# Redesigning a small binder for a bacterial CheW-like domain

The binder covers a surface of exposed strands, neighbouring loops and a short helical stretch on a bacterial CheW-like domain-containing protein. It is a 92-residue miniprotein that makes contact through its first helix, third helix and tail.

Target sequence: MLVLNHFSGTRIVATPAALAEAVWPVDALALRTASDELLVFPQQHDVSLSDPHAIIIDDGSYLGGWVDESEGLRFLASHCEWEMPRKRPAFAQGAAAGLPIKLWLTDGRILFIVEAAFAADFLECWHE

Starting binder: DDDDDDDDDEIIAFVNRLIKSRKEFFEKSMERLDIDDEKLKELAKEMEELRGSAKDKESAYELLIKIQKIDDEGLKIIFKKAGLEYSDNSNN

In silico complex, binder last:
């Protein structure tokens, strides 16, 4: 079942090359949300990038929750009009039930990441 | 040296977009979570008042600090009103 907990991260805006070469702790999840942007979980305190003009800010607006892959895919099949990537692991973002979500898809589990403002509506859809 | 002018414009533009995005997040949170909170309304106004005040890279970085402080305060209120546990301090 899906339980959403505060999922505090670091948002980084920098050149695509600097983001591509950046190295993170083994337990960090770095999500490439745009060509010039990463969203890294958990929040990072010692960020070092090759781009001297990088913008590094905290972002505490998200909730996250892991579910079994089969449960997650059933929800996505019912509520997403876009196709899930087949590769694992994979990042995806888009609308589910009209609500913006971010996904980290792995073998066996899917992490759902949702902004706090949408959490109530998202969970209502999840439990339909 | 002066090649940095493009970088200053980029960070200033980012900061203004961030201000707008965070103010809209507060307003969206109040609407979607049915929150009626005067402090949160004040924080949204305070956030908007920062828009356009950066003139260079240095002032833009100073604004990022102010934005994060306002954002942290607003998130604490939103999470409390939504019944969600908020991680405090440096984990923000």

Every structure and effect described here comes from a computer prediction, not a measurement. Each step makes swaps in the parent, the best binder so far, and is compared with it.

## Leu75→Asn/Tyr86→Ala

Does this variant gain or lose affinity?

Result: It is predicted to lose a great deal. In the parent, Leu75 on helix 3 rests against target Gly60 and Ser61, and Tyr86 in the tail against target His6. Removing both nonpolar surfaces may weaken the fit, but the variant cannot be placed reliably enough to tell. The parent stays.

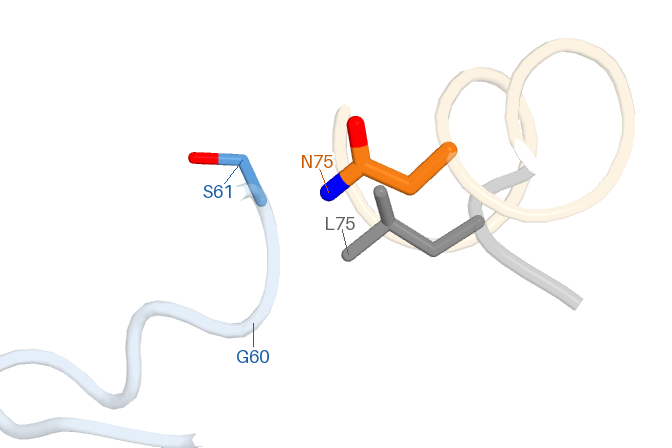
Leu75→Asn by target Gly60 and Ser61, with the old side chain gray, the new one orange and the target blue. In every panel, a dashed line is a polar contact in that particular model; a bond that most other predictions lack is treated as absent in the text.

## Leu75→Phe/Ser87→Asp

Suppose these swaps were present. Would the binder be poorer?

Result: Yes, far poorer in the model, so both are dropped. Phe75 still meets target Gly60 and Ser61, and tail residue 87 keeps its backbone hydrogen bond to target His6. Binder Arg22 gains a salt bridge to target Asp59, while binder Gln68 loses its hydrogen bond to the backbone of target Asp58. The bulkier ring may shift helix 3, though Asp87 could also be responsible.

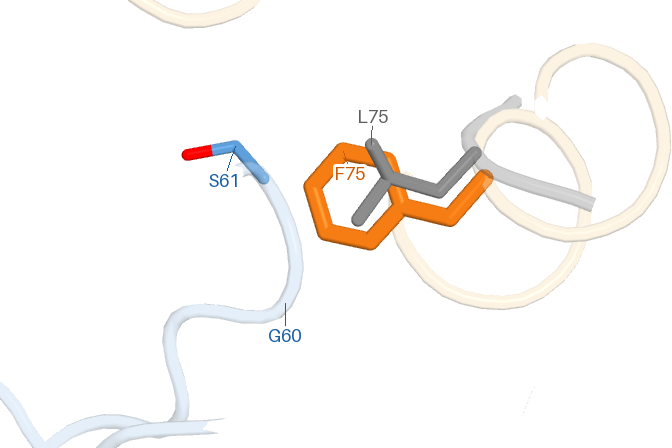
Leu75→Phe beside target Gly60 and Ser61.

## Gln68→Lys

Would this swap make the binder better?

Result: Probably not; predicted binding looks unchanged. On helix 3, Gln68 touches target Ile57 and hydrogen-bonds to the backbone of target Asp58. Lysine gives these up for packing and a salt bridge with Asp58, apparently an even trade. Gln68 stays.

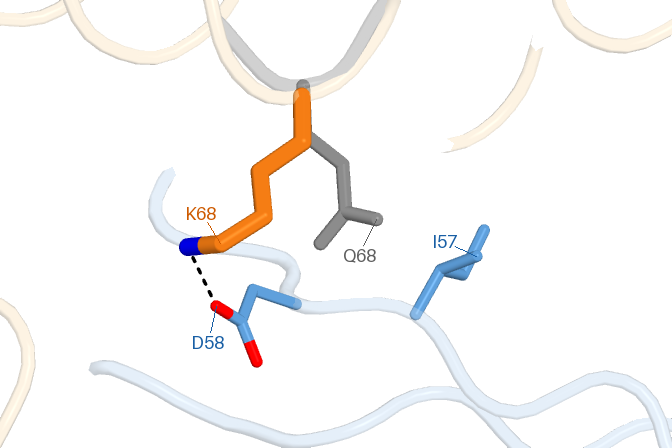
Gln68→Lys near target Ile57 and Asp58.

## Glu10→Arg

How does this variant bind compared with the parent?

Result: More tightly, by prediction. Glu10 on helix 1 has no lasting partner, whereas arginine forms a salt bridge with target Asp51. Binder Arg17 also pairs with target Asp36, and binder Ile11 meets target His53, though binder Phe25 leaves target Ala117. A positive charge seems to suit this acidic area. This becomes the parent.

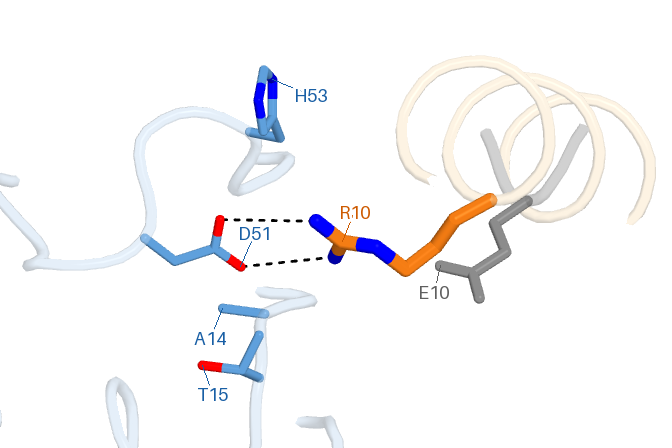
Glu10→Arg with target Ala14, Thr15, Asp51 and His53.

## Arg22→Phe/Ala82→Leu

Are these swaps likely to hurt the interaction?

Result: No, they are expected to help, and both are carried forward. On helix 1, Arg22 only grazes target Asp59 and Ser61, but phenylalanine lies against target Ile57. On helix 3, Leu82 brushes target Ala116 and Ala119, where alanine had no regular contact. Binder Arg17 adds a salt bridge to target Glu37, and binder Leu18 and Ser21 engage target Arg11, while Leu75 leaves target Ser61. Covering the hydrophobic Ile57 is a plausible cause, but neither swap is tested alone.

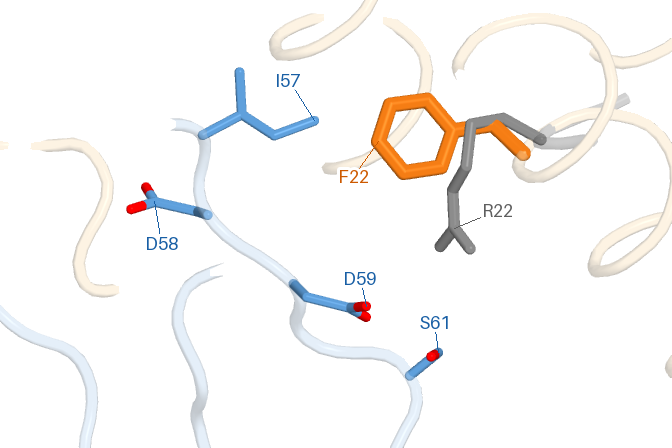
Arg22→Phe with target Ile57, Asp58, Asp59 and Ser61.

## Arg10→Glu/Ser87→Ala

How does this variant fare against the target?

Result: Far worse in the prediction, and it is set aside. Glu10 loses the salt bridge to target Asp51, and binder Arg17 loses target Glu37. Ala87 keeps the backbone hydrogen bond to target His6 but no longer packs against it. Undoing the helpful arginine swap probably explains part of the drop, and Ala87 may add to it.

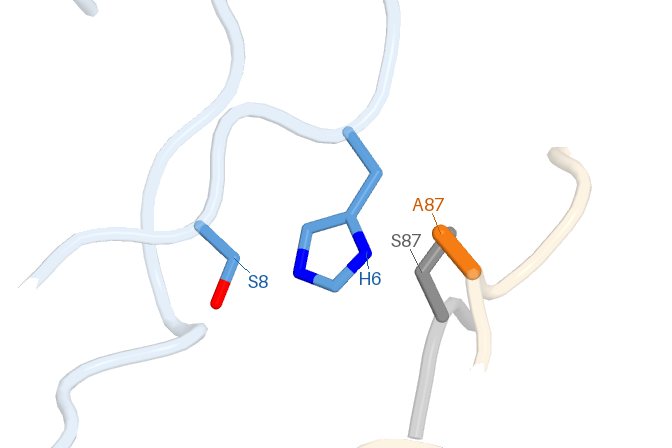
Ser87→Ala near target His6 and Ser8.

## Leu64→Trp/Asn89→Gln

Does affinity rise or fall with these swaps?

Result: Computed affinity falls, so the parent stands. Leu64 on helix 3 contacts target Ile55, and tryptophan spreads across Ile55, Ile56 and Ile57. In the tail, Gln89 loses asparagine's contact with target Gln43. The wider coverage brings no net benefit, perhaps because the ring is too bulky.

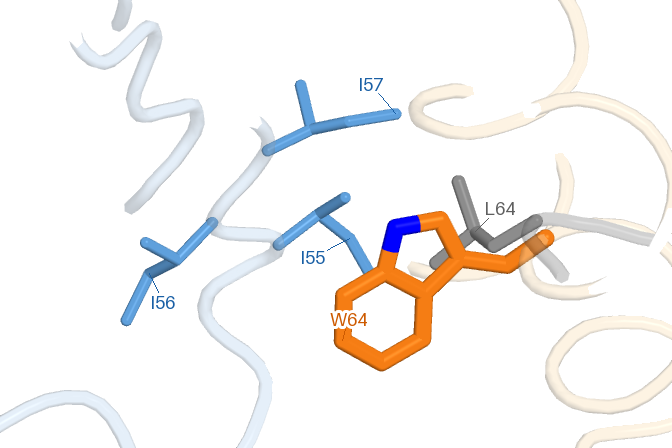
Leu64→Trp over target Ile55, Ile56 and Ile57.

## Leu18→Met/Leu64→Phe

With these swaps, would the binder be poorer?

Result: Yes, the model suggests so, and neither is kept. Met18 on helix 1 retains leucine's contacts with target Arg11 and Ile57, while Phe64 reaches target Ile57 as well as Ile55. Binder Ser21 loses its hydrogen bond to Arg11, and binder Ile11 moves from target His53 to Ile55. Both aromatics at position 64 accompany losses, which suggests crowding, though each comes with another swap.

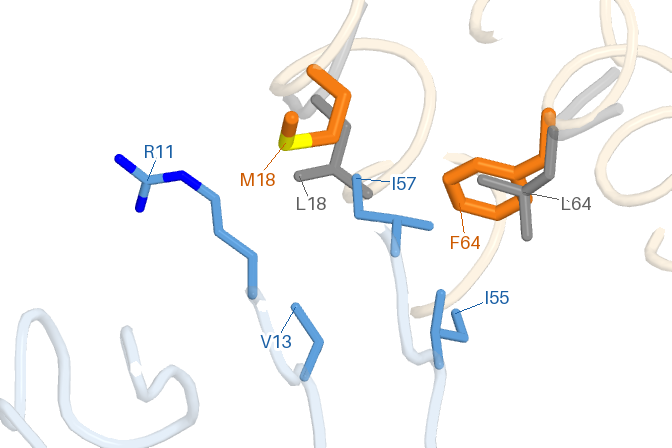
Leu18→Met/Leu64→Phe with target Arg11, Val13, Ile55 and Ile57.

## Phe25→Leu

Would this swap improve the binder?

Result: Probably not; modelled binding is about the same. Phe25 on helix 1 spans target Ser61, Glu115, Ala116 and Ala117, and leucine reaches only Ser61 and Glu115. Binder Ser29 replaces Leu33 against Ala117. A smaller hydrophobic side chain seems sufficient, but the parent keeps Phe25.

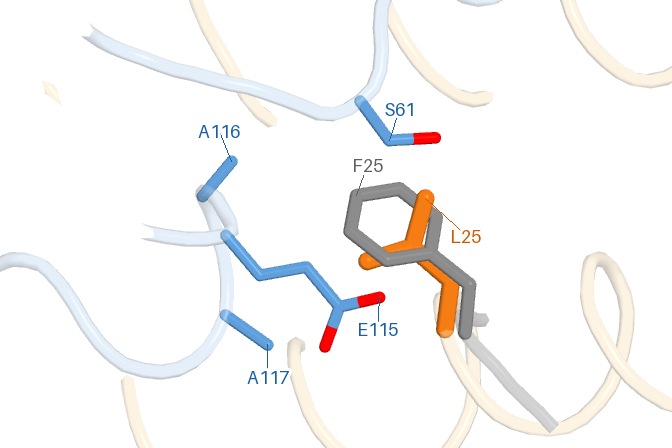
Phe25→Leu by target Ser61, Glu115, Ala116 and Ala117.

## Leu82→Thr/Tyr86→Gly

How tightly does this variant bind?

Result: Much as the parent does, by prediction, and the parent stays. Thr82 gives up leucine's faint touch on target Ala116 and Ala119. Gly86 only skims target Asn5 and His6, replacing tyrosine's packing on His6, and binder Ser87 loses its hydrogen bond there. This tolerance points indirectly to Asn75 behind the first step's loss, and to Phe22 behind the fifth step's gain.

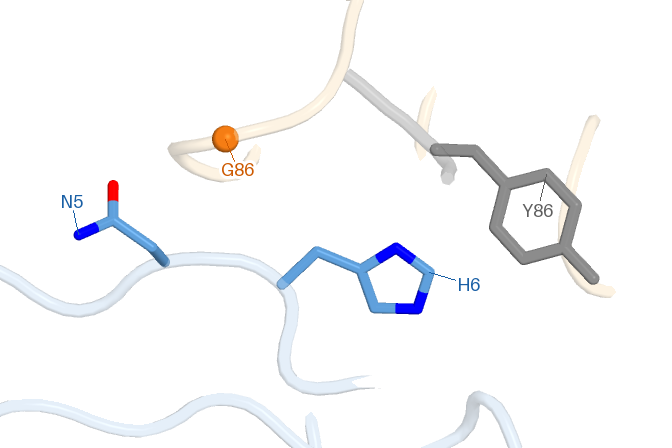
Tyr86→Gly near target Asn5 and His6, with the old binder overlaid on the new pose.

## Tyr61→Leu

Is this swap likely to harm binding?

Result: No, predicted binding stays about level. Binder Tyr61 on helix 3 scarcely reaches target His53, and leucine has no stable contact, although binder Leu64 now touches target Ile57. The ring appears to contribute little. The swap is not adopted.

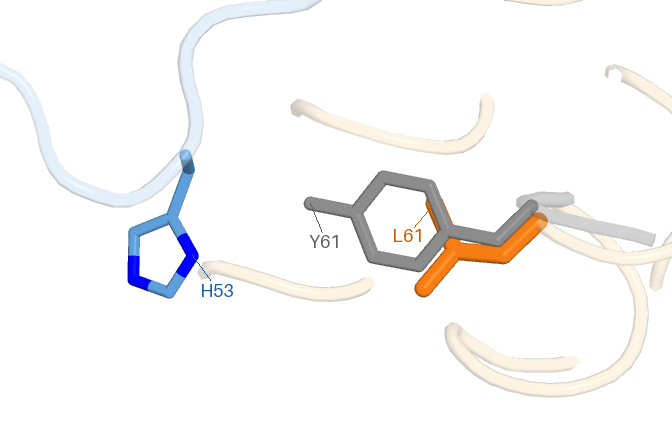
Tyr61→Leu near target His53.

## Asp7→Ser/Lys57→Pro

How does this pair fare against the parent?

Result: About equally in the model, so the parent remains. Ser7 on helix 1 touches target His53 without aspartate's hydrogen bond, and Pro57 on helix 3 loses lysine's slight contact with it. Binder Arg10 gains a hydrogen bond to the His53 backbone and packs against His53 and target Val13. That may offset these losses and the release of target Arg11 by binder Leu18 and Ser21.

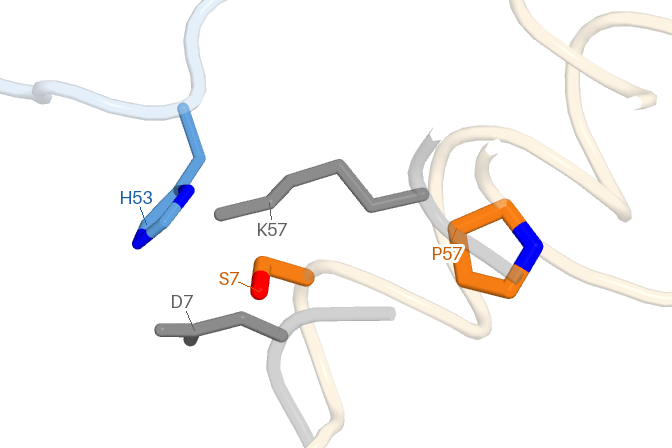
Asp7→Ser/Lys57→Pro around target His53.

## Arg17→Phe/Asn89→Asp

Is affinity gained or lost here?

Result: Lost, the model predicts, and both swaps are discarded. Arg17 on helix 1 bridges target Asp36 and Glu37, whereas the uncharged phenylalanine finds no partner. Asp89 only brushes target Gln43 and His45, loosening asparagine's contact with Gln43. Helix 1 also loses contacts with target Arg11 and Glu115. The missing salt bridges are the likeliest cause, though Asp89 may contribute.

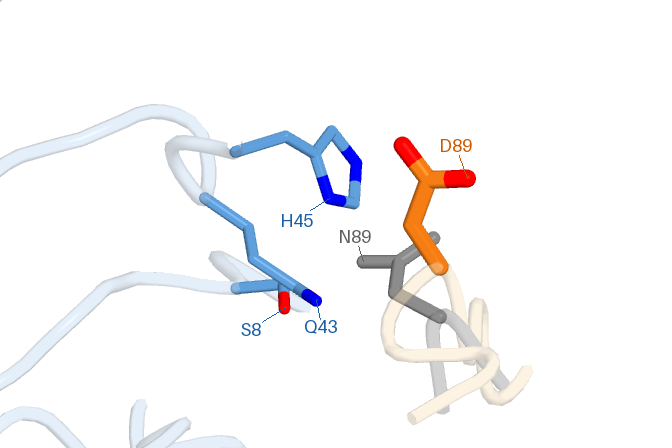
Asn89→Asp near target Ser8, Gln43 and His45.

## Ser90→Glu

Would the binder be poorer with this swap?

Result: No, it is predicted to be about as good. Neither side chain at this tail position settles against the target, so the added charge probably faces solvent. Ser90 stays.

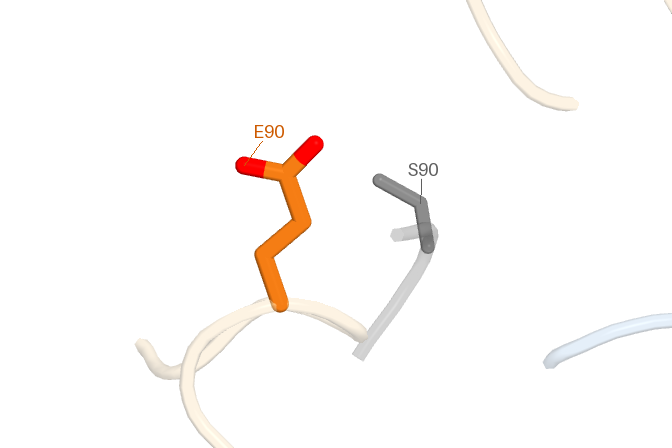
Ser90→Glu, with the old binder overlaid on the new pose and no target residue close enough to draw.

## Asn89→Ser

Would this swap make for a better binder?

Result: Probably not; computed binding looks unchanged, and Asn89 stays. Serine loses the tail's contact with target Gln43 at no apparent cost. This suggests that Trp64 and Phe17 matter more than their partner swaps at position 89.

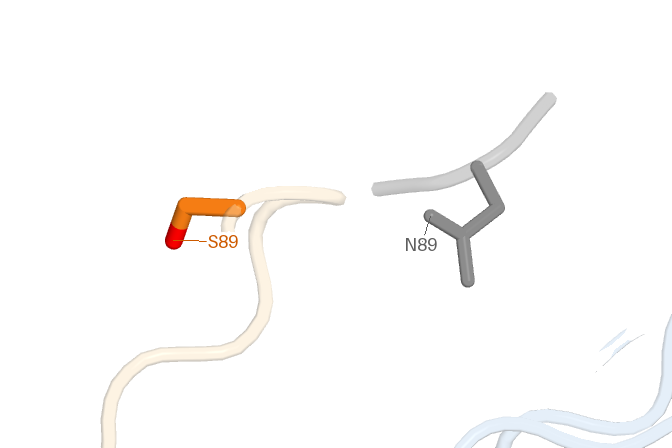
Asn89→Ser, with the old binder overlaid on the new pose and no target residue close enough to draw.

## Asp7→Glu

How does this variant's binding compare with the parent's?

Result: It is predicted to be much the same, so Asp7 stays. Like serine, the longer glutamate touches target His53 without the hydrogen bond, which therefore seems dispensable.

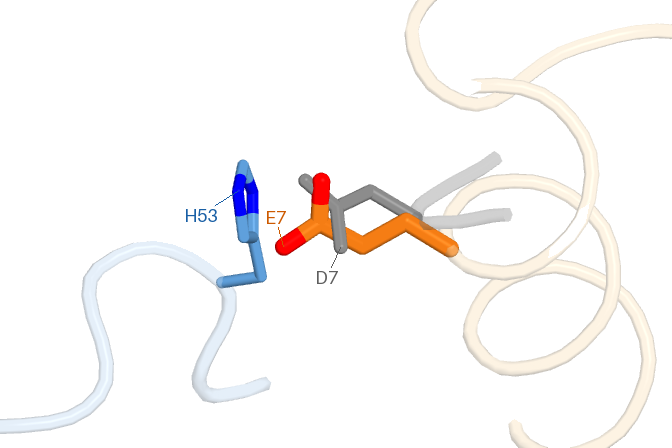
Asp7→Glu beside target His53.

## What this target wants from a binder

The best design carries Glu10→Arg/Arg22→Phe/Ala82→Leu. It is predicted to bind far better than the starting binder, with a confidently modelled interface.

Final binder: DDDDDDDDDRIIAFVNRLIKSFKEFFEKSMERLDIDDEKLKELAKEMEELRGSAKDKESAYELLIKIQKIDDEGLKIIFKKLGLEYSDNSNN

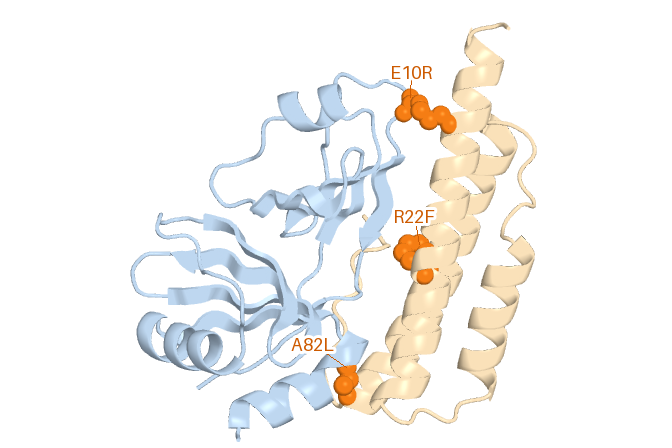
The final complex, with the target pale blue, the binder pale orange and the changed side chains as orange spheres.

The predictions favor arginines at binder positions 10 and 17, facing target Asp51, Asp36 and Glu37. They also favor hydrophobic cover for target Val13, Ile55 and Ile57, supplied by binder Phe14, Leu18, Phe22 and Leu64. Phenylalanine or leucine serves at position 25. Binder Arg32 pairs with target Asp121, and Phe79 packs against target His6, Leu63 and Ala116, but neither is tested.

Binder positions 7, 57, 61, 68, 82, 86, 89 and 90 appear to tolerate some change. The predictions argue against an acid at 10, losing the charge at 17, aromatics at 64, and replacing Leu75 or Ser87, although all of these except the first rest on paired swaps.